Side-chain changes in a nanobody against a Burkholderia sugar ABC transporter ATPase

Target, the sugar ABC transporter ATPase from Burkholderia: MKRFLLLLPAALLAACGSAPSSDSASSGSAPMIYVSSARPAYAIASCLDNRLSDTERSQHNGVTDITVGSRSYFVTLTPSANGSVIKVVRGSGSEPAEEAMRFAIARCAI

Starting nanobody (VHH), numbered sequentially along the chain: DVQLVESGGGLVQPGGSLRLSCAASGFTFDEAEMGWFRQAPGKEREFIGAIEVKYDVIYYAVSEKGRFTISRDNSKNTLYLQMNSLRPEDTAVYYCAASLFFTLMIYPDEYKYWGQGTLVTVSS

Structure prediction before any mutation:
Amino acid sequence: MKRFLLLLPAALLAACGSAPSSDSASSGSAPMIYVSSARPAYAIASCLDNRLSDTERSQHNGVTDITVGSRSYFVTLTPSANGSVIKVVRGSGSEPAEEAMRFAIARCAI
Amino acid sequence: DVQLVESGGGLVQPGGSLRLSCAASGFTFDEAEMGWFRQAPGKEREFIGAIEVKYDVIYYAVSEKGRFTISRDNSKNTLYLQMNSLRPEDTAVYYCAASLFFTLMIYPDEYKYWGQGTLVTVSS
Repeated sequence: MKRFLLLLPAALLAACGSAPSSDSASSGSAPMIYVSSARPAYAIASCLDNRLSDTERSQHNGVTDITVGSRSYFVTLTPSANGSVIKVVRGSGSEPAEEAMRFAIARCAI
Repeated sequence: DVQLVESGGGLVQPGGSLRLSCAASGFTFDEAEMGWFRQAPGKEREFIGAIEVKYDVIYYAVSEKGRFTISRDNSKNTLYLQMNSLRPEDTAVYYCAASLFFTLMIYPDEYKYWGQGTLVTVSS
């Protein structure tokens, strides 16, 4: 129900300790955003670079990773048959605010 | 009073199509994020997709691409879900949901307002 997701991950994970690695992508955590887009990853990435300050992009095996802020959000853009899959996981930073991050992703996913 | 009313559910054969409607009232339609969810028996509500109405920004769950299409008619304050190539595993109660605060919300508890649901049964 809540974004804290008391689902299966809580069963084994230090569910309450999900606080977690303040510096790492939460590779076992529920994503903040997990949606598909019709746009190719390079277009989404360029759009995010223009709309967000303090982005760092890397690419490996066709997957584009974008770190936003001082490790505030970790974006993964994975190519798919009809565009890209956008995954965003929260990091430890507070900038930009979650609302601003959601709107930037929303605008760039079209 | 915010109200969301789904309609268009029913019994359909595998491979068939349905168009669901969600009539909305009690808020400024153009200021909402609206989404579709479904709930099969014994399962949690599953995100299908959503639209940020003001900017016509539409998103789909990763698991649901290519068969379902979200659209809207602002003049009727109505959200639509076109479902094609239906399969028995699409059998569920389908819910319309709305929020006025954030976008790209994929979890049920992020949406404040809900319709009553409309049952879709895909069976031969």

The structures and binding effects described here are model predictions, so experiments could show something different.

1. The first mutation is T103->Y in the binder's CDR3, where threonine rests against target R102 and hydrogen-bonds to it through the backbone. The variant is predicted to bind better than the starting design and becomes the baseline. Tyrosine keeps those interactions and also reaches target F103 and A106, while binder L104 gains contact with target I110. The ring probably helps by covering a nonpolar stretch of helix that threonine is too short to reach.

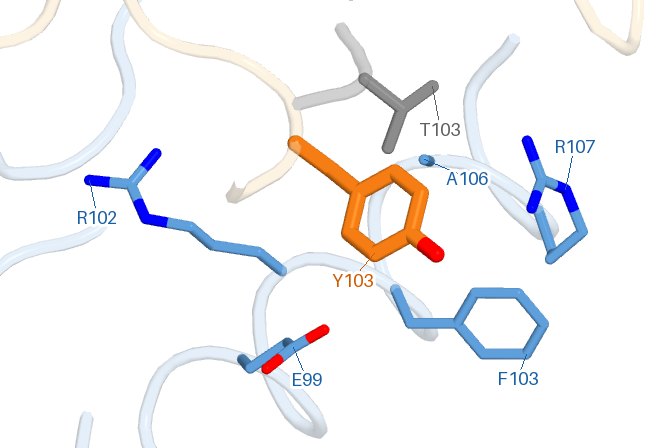
T103->Y beside target R102, F103 and A106, with the old side chain in gray, the new one in orange and target residues in blue. In every panel, a dashed line is a polar contact in that particular model; a bond that most other predictions lack is treated as absent in the text.

2. This trial pairs V57->P in CDR2 with Y107->D in CDR3. The valine sits against target I110, and the tyrosine lies on target P31 and hydrogen-bonds to its backbone. The result is a large predicted loss. The binder cannot be placed reliably, so there are no new contacts to interpret. Proline may distort CDR2, aspartate may be too short to replace the tyrosine, or both.

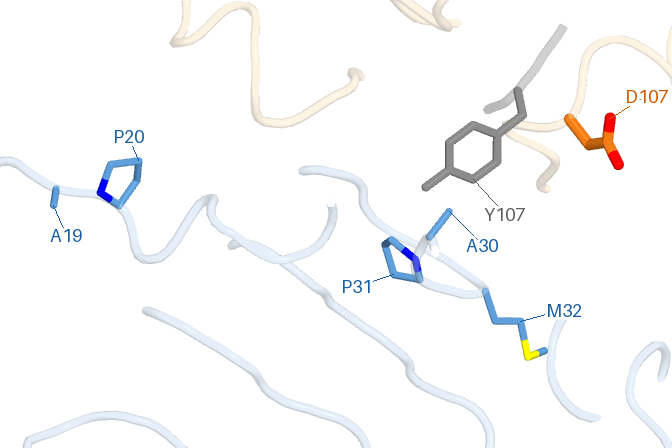
Y107->D with target A30, P31 and M32.

3. I106->W changes a CDR3 residue that nestles against I33 and Y34 on a target strand. It is computed to be strongly unfavorable. No dependable binding geometry emerges, but a reasonable inference is that the space beside the strand fits isoleucine and cannot take a bulky indole.

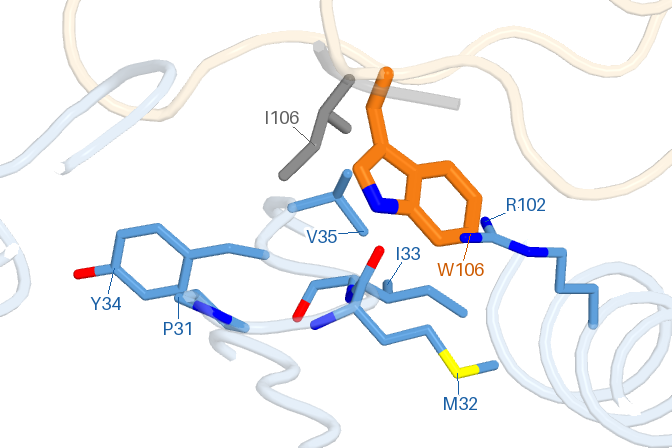
I106->W overlaid on the baseline pose, near target I33, Y34 and V35.

4. Three CDR2 mutations come together: E52->Y, Y55->E and I58->W. In the baseline, E52 forms a salt bridge with target R107, Y55 grazes the same arginine, and I58 brushes target I110. This variant is a poorer predicted binder. E55 takes over the salt bridge, Y52 finds no lasting partner, and W58 still only skims target I110. The relocated charge pair may be less effective, or the new rings may add bulk without useful contact.

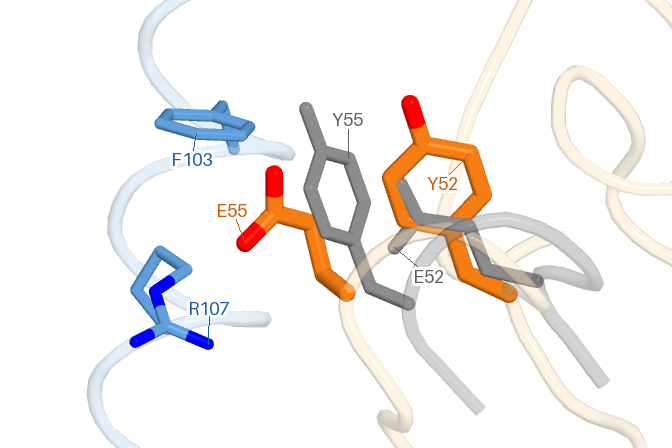
Y55->E and E52->Y with target F103 and R107.

5. Y103->W, I106->V and Y107->L all fall in CDR3. Y103 covers target R102, F103 and A106, I106 meets target I33 and Y34, and Y107 holds target P31 by packing and a hydrogen bond. The combination is predicted to bind far worse, and its position on the target is uncertain. The replacements are all hydrophobic, which suggests that shape or the tyrosine hydroxyls matter too, though no single mutation can be blamed.

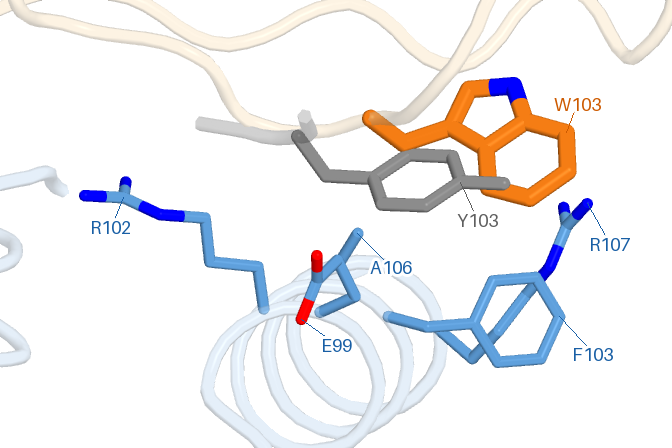
Y103->W beside target R102, F103 and A106.

6. Next are Y59->S in CDR2 and Y103->M in CDR3. Y59 lies against target V35 and I110, and Y103 against target R102, F103 and A106. Together they give a predicted loss. The binder shifts, with S59 touching only target V35 and M103 keeping the backbone hydrogen bond to target R102 but not the packing there. Binder Y55 gains target F103, while E52 loses its bridge to target R107 and L104 leaves target I110. One or both rings probably help set the binder's orientation.

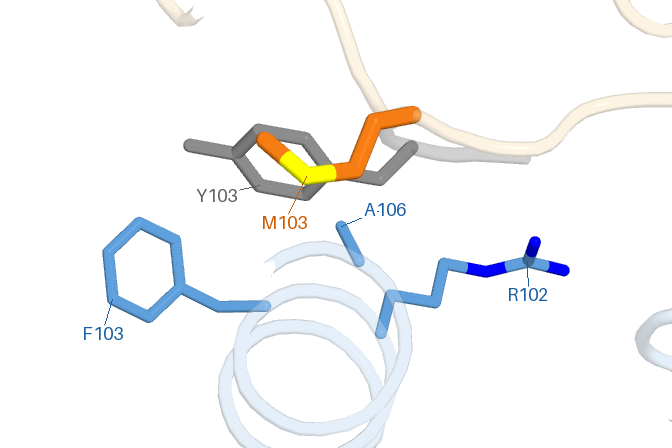
Y103->M near target R102, F103 and A106, with the baseline binder overlaid on the new pose.

7. This trial combines Y55->V, I58->L and Y103->R. The two CDR2 residues make only glancing contact, with target R107 and I110 respectively, whereas Y103 sits on the target helix at R102, F103 and A106. The variant is a much poorer predicted binder, with no trustworthy model of the complex. A positive charge placed near target R102 and R107 is a plausible cause, but the CDR2 mutations could contribute.

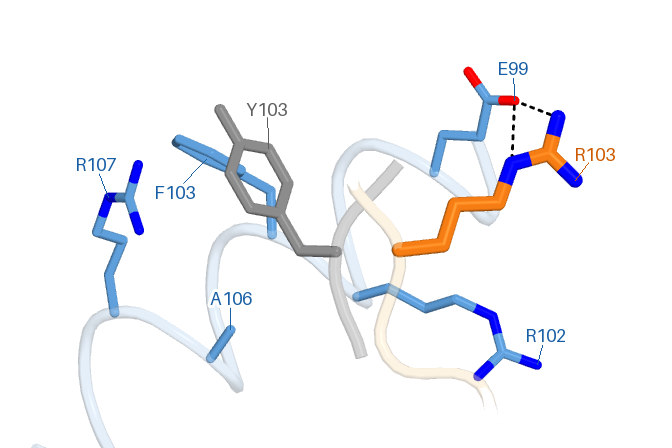
Y103->R among target R102, F103, A106 and R107.

8. I58->M in CDR2 accompanies L104->Y in CDR3. I58 just reaches target I110, while L104 is tucked among target I33, I105, A106 and I110 and makes a backbone hydrogen bond to target R102. The pair is computed to be unfavorable. M58 has no persistent contact, and Y104 trades target I110 for V35 while keeping the other interactions. This nonpolar hollow between strand and helix may suit leucine better than a longer ring with a polar tip, although that mutation is not tested alone.

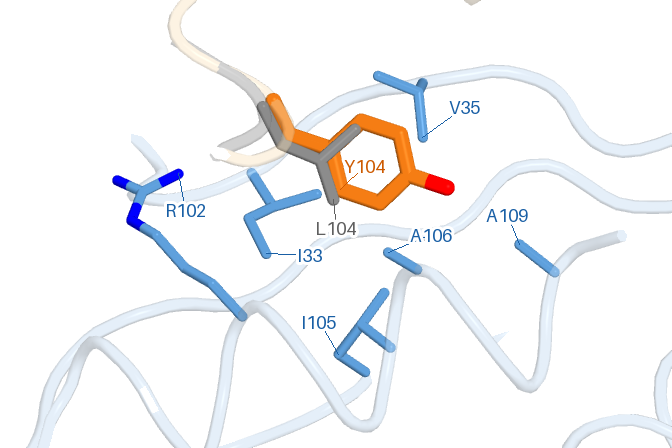
L104->Y among target I33, V35, I105 and A106, with the baseline binder overlaid on the new pose.

9. K112->D reverses a charge near the end of CDR3, where lysine has no stable contact with the target. Predicted binding is essentially unchanged, so the baseline still carries only T103->Y. Aspartate finds no partner either, which probably explains why both charges are tolerated.

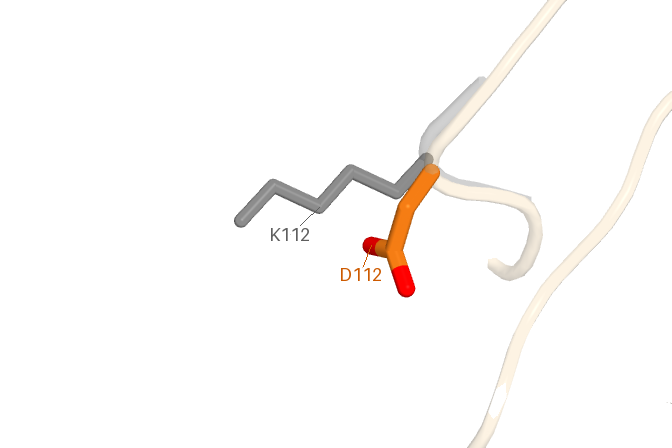
K112->D, with no target residue close enough to be drawn.

10. V57->L in CDR2 is paired with S99->G in CDR3. The valine touches target I110, and the serine makes no consistent target contact. The outcome is a predicted gain, and both mutations join the baseline. L57 stays on target I110, and G99 remains unengaged. Binder Y55 picks up target F103, while E52 loses its bridge to target R107 and Y107 its packing against target P31. Leucine may cover target I110 more fully, or glycine may ease the loop's conformation, but the contacts do not clearly explain the gain.

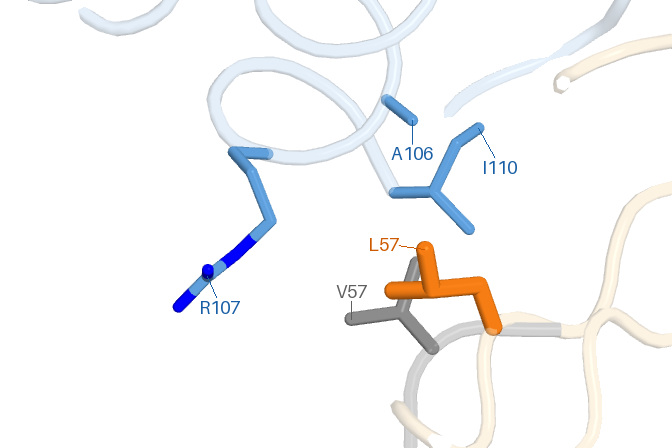
V57->L beside target A106, R107 and I110.

11. L57->D replaces the CDR2 leucine that now leans on target I110. This variant is predicted to bind far worse and has no well-defined placement. Since valine and leucine are both accommodated here, the likely problem is the cost of stripping water from a carboxylate next to a hydrocarbon side chain.

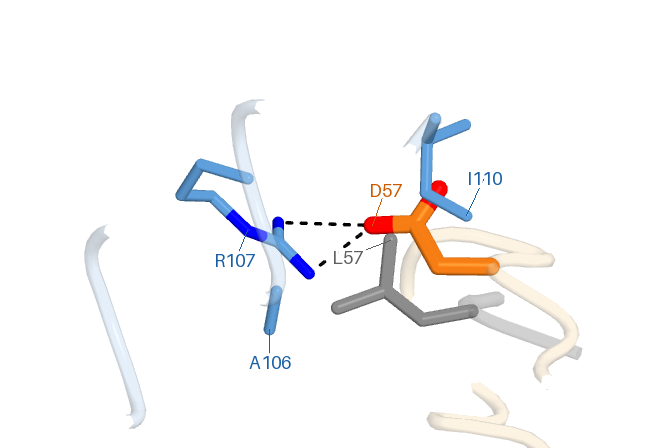
L57->D beside target A106, R107 and I110.

12. F101->P, L104->I and E110->A alter CDR3. F101 lightly touches target E99, L104 fills the hollow lined by target I33, I105, A106 and I110, and E110 forms a salt bridge with target R102. A large predicted loss follows, and the modelled complex is too uncertain to read. Proline restricts the backbone, isoleucine branches earlier than leucine, and alanine cannot pair with arginine, so any of them could be responsible.

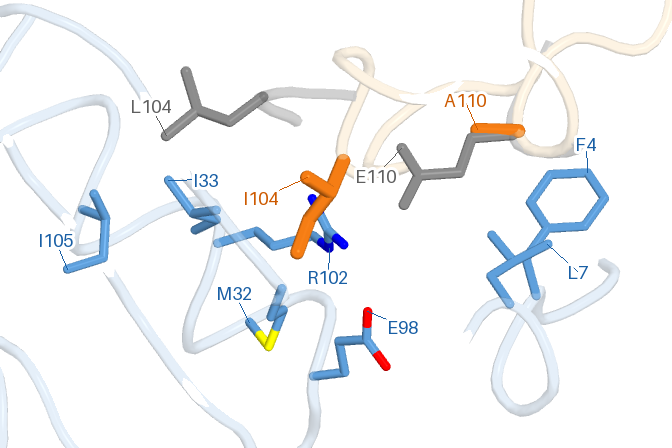
L104->I and E110->A overlaid on the baseline pose, near target I33, E98, R102 and I105.

13. This trial brings together I58->T in CDR2 with L100->E and K112->D in CDR3. I58 skims target I110, and the other two have no regular target partner. The variant is a better predicted binder, and all three mutations are carried forward. The new residues stay just as peripheral, but elsewhere binder E52 regains its bridge to target R107, F102 meets target E98, and Y103 settles against target A106. Binder Y55 and Y59 let go of target F103 and V35, respectively. The benefit looks indirect, perhaps through loop shape or added negative charge facing a target with exposed arginines. K112->D made little difference alone earlier, which points to the other mutations or the combination.

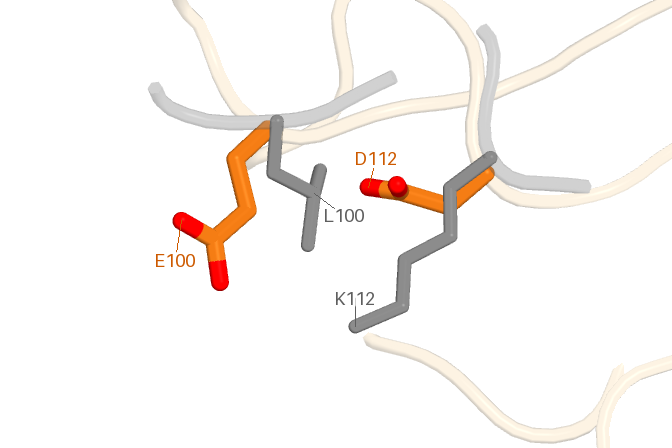
L100->E and K112->D, with no target residue close enough to be drawn.

14. Y107->S acts alone on the CDR3 tyrosine that, in the current baseline, both lies on target P31 and hydrogen-bonds to its backbone. It is computed to be highly unfavorable. Serine makes no lasting target contact, and binder Y59 loses target I110. A hydroxyl alone is apparently not enough, since the ring both carries it out to the target backbone and provides a surface for the proline.

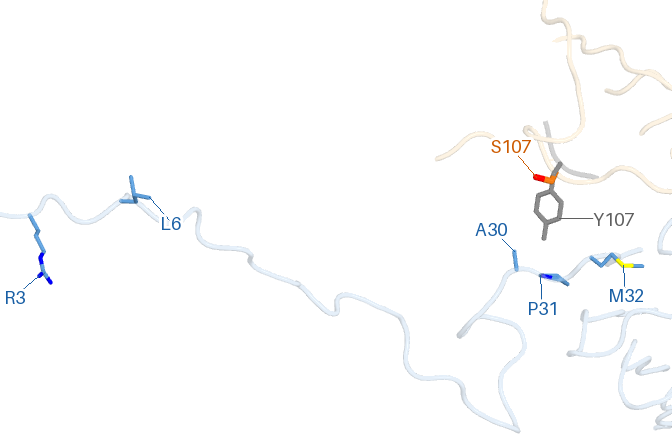
Y107->S with target A30, P31 and M32.

15. M105->E changes a CDR3 methionine that is in marginal contact with target R102. The variant is a far poorer predicted binder. Glutamate does form a salt bridge with that arginine, but the binder moves, separating E52 from target R107, Y59 from target I110 and Y103 from target E99. The new charge pair seems to come at the expense of the wider fit, and target R102 already has a partner in the baseline's E110.

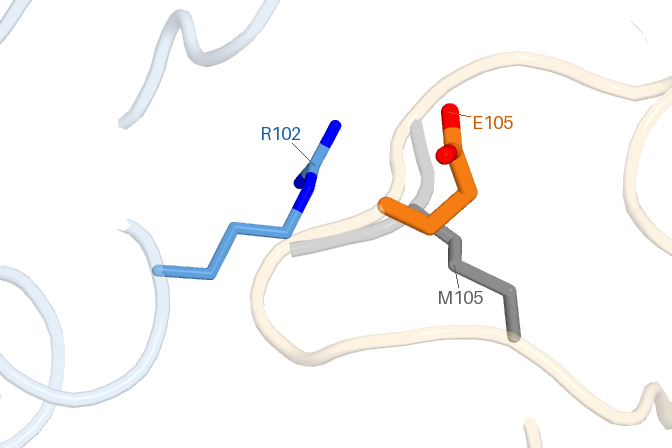
M105->E beside target R102, with the baseline binder overlaid on the new pose.

16. F102->L and E110->D each make a CDR3 side chain smaller. F102 spreads across target M1, E98, E99 and R102, and E110 pairs with target R102. The design is predicted to bind worse. L102 retains only target E99 and R102, and D110 makes no salt bridge, although binder Y59 recovers target V35. Both mutations preserve the general chemistry, so lost reach at one or both positions is the likely cause.

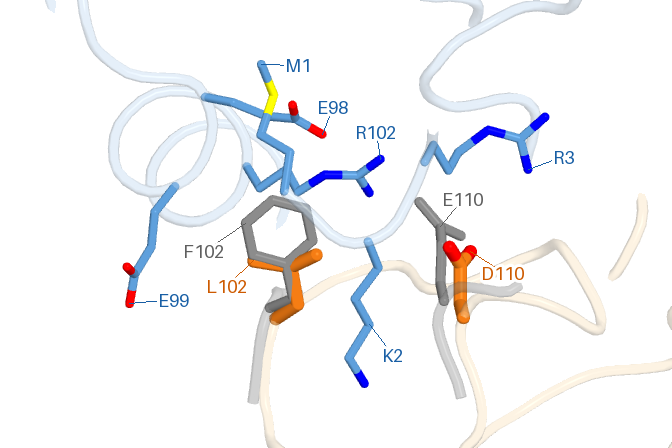
F102->L and E110->D with target M1, E98, E99 and R102.

17. F101->K, Y107->E and D109->S are all in CDR3. F101 and D109 graze target E99 and K2, respectively, and Y107 grips target P31. The result is a large predicted loss. K101 stays at the fringe of target E99, E107 only brushes target A30, and S109 has no stable partner, while binder Y59 gains target V35. Losing the tyrosine is probably enough to explain this, given the outcome of Y107->S alone.

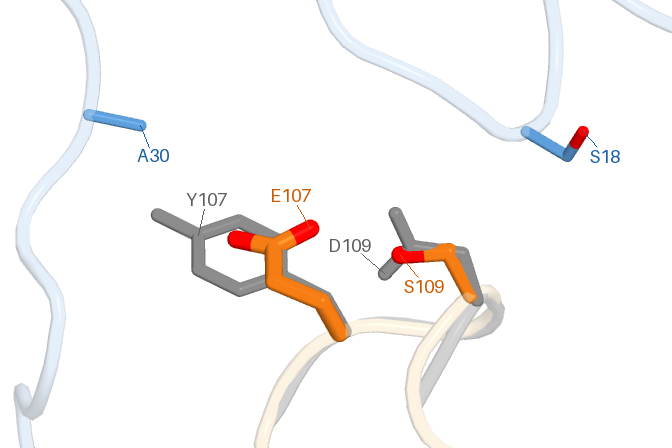
Y107->E and D109->S near target S18 and A30, with the baseline binder overlaid on the new pose.

The best design of the series is the baseline from trial 13, which carries V57->L, I58->T, S99->G, L100->E, T103->Y and K112->D. It is predicted to bind far better than the starting design, and its interface is modelled with confidence.

Its sequence is: DVQLVESGGGLVQPGGSLRLSCAASGFTFDEAEMGWFRQAPGKEREFIGAIEVKYDLTYYAVSEKGRFTISRDNSKNTLYLQMNSLRPEDTAVYYCAAGEFFYLMIYPDEYDYWGQGTLVTVSS

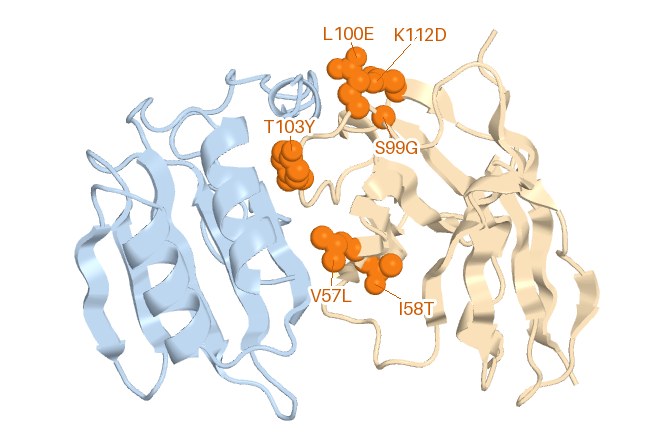
The final complex, with the target in pale blue, the binder in pale orange and the side chains that differ from the start as orange spheres.

Against this target, the predictions favor an interface carried mainly by closely fitted aromatic and aliphatic side chains in CDR3. Binder Y103 covers the target helix from E99 to A106, and Y107 packs and hydrogen-bonds at target P31. Binder I106 suits the target strand at I33 and Y34 much better than tryptophan does. Each of those preferences rests on a single mutation. Combined mutations also suggest keeping phenylalanine at binder position 102 and leucine at 104, the latter in the hollow between the target's strand and helix.

Around that core, the models favor an aliphatic residue such as leucine at binder position 57, which joins Y59 against target I110, while framework V62 rests on target Y34, V35 and V85. Binder glutamates E110 and E52 pair with target R102 and R107, respectively, though the E52 bridge is absent in one improved design. Binder positions 58, 99, 100 and 112 make little direct contact and offer room for adjustment.

The predictions argue against charge at binder position 57, a bulky ring at 106 and any of the tested replacements for Y107. Less directly, they discourage swapping out Y103 or L104 and shortening F102 or E110. They also disfavor glutamate at binder position 105, where an extra salt bridge comes with a shifted binder and lost contacts elsewhere.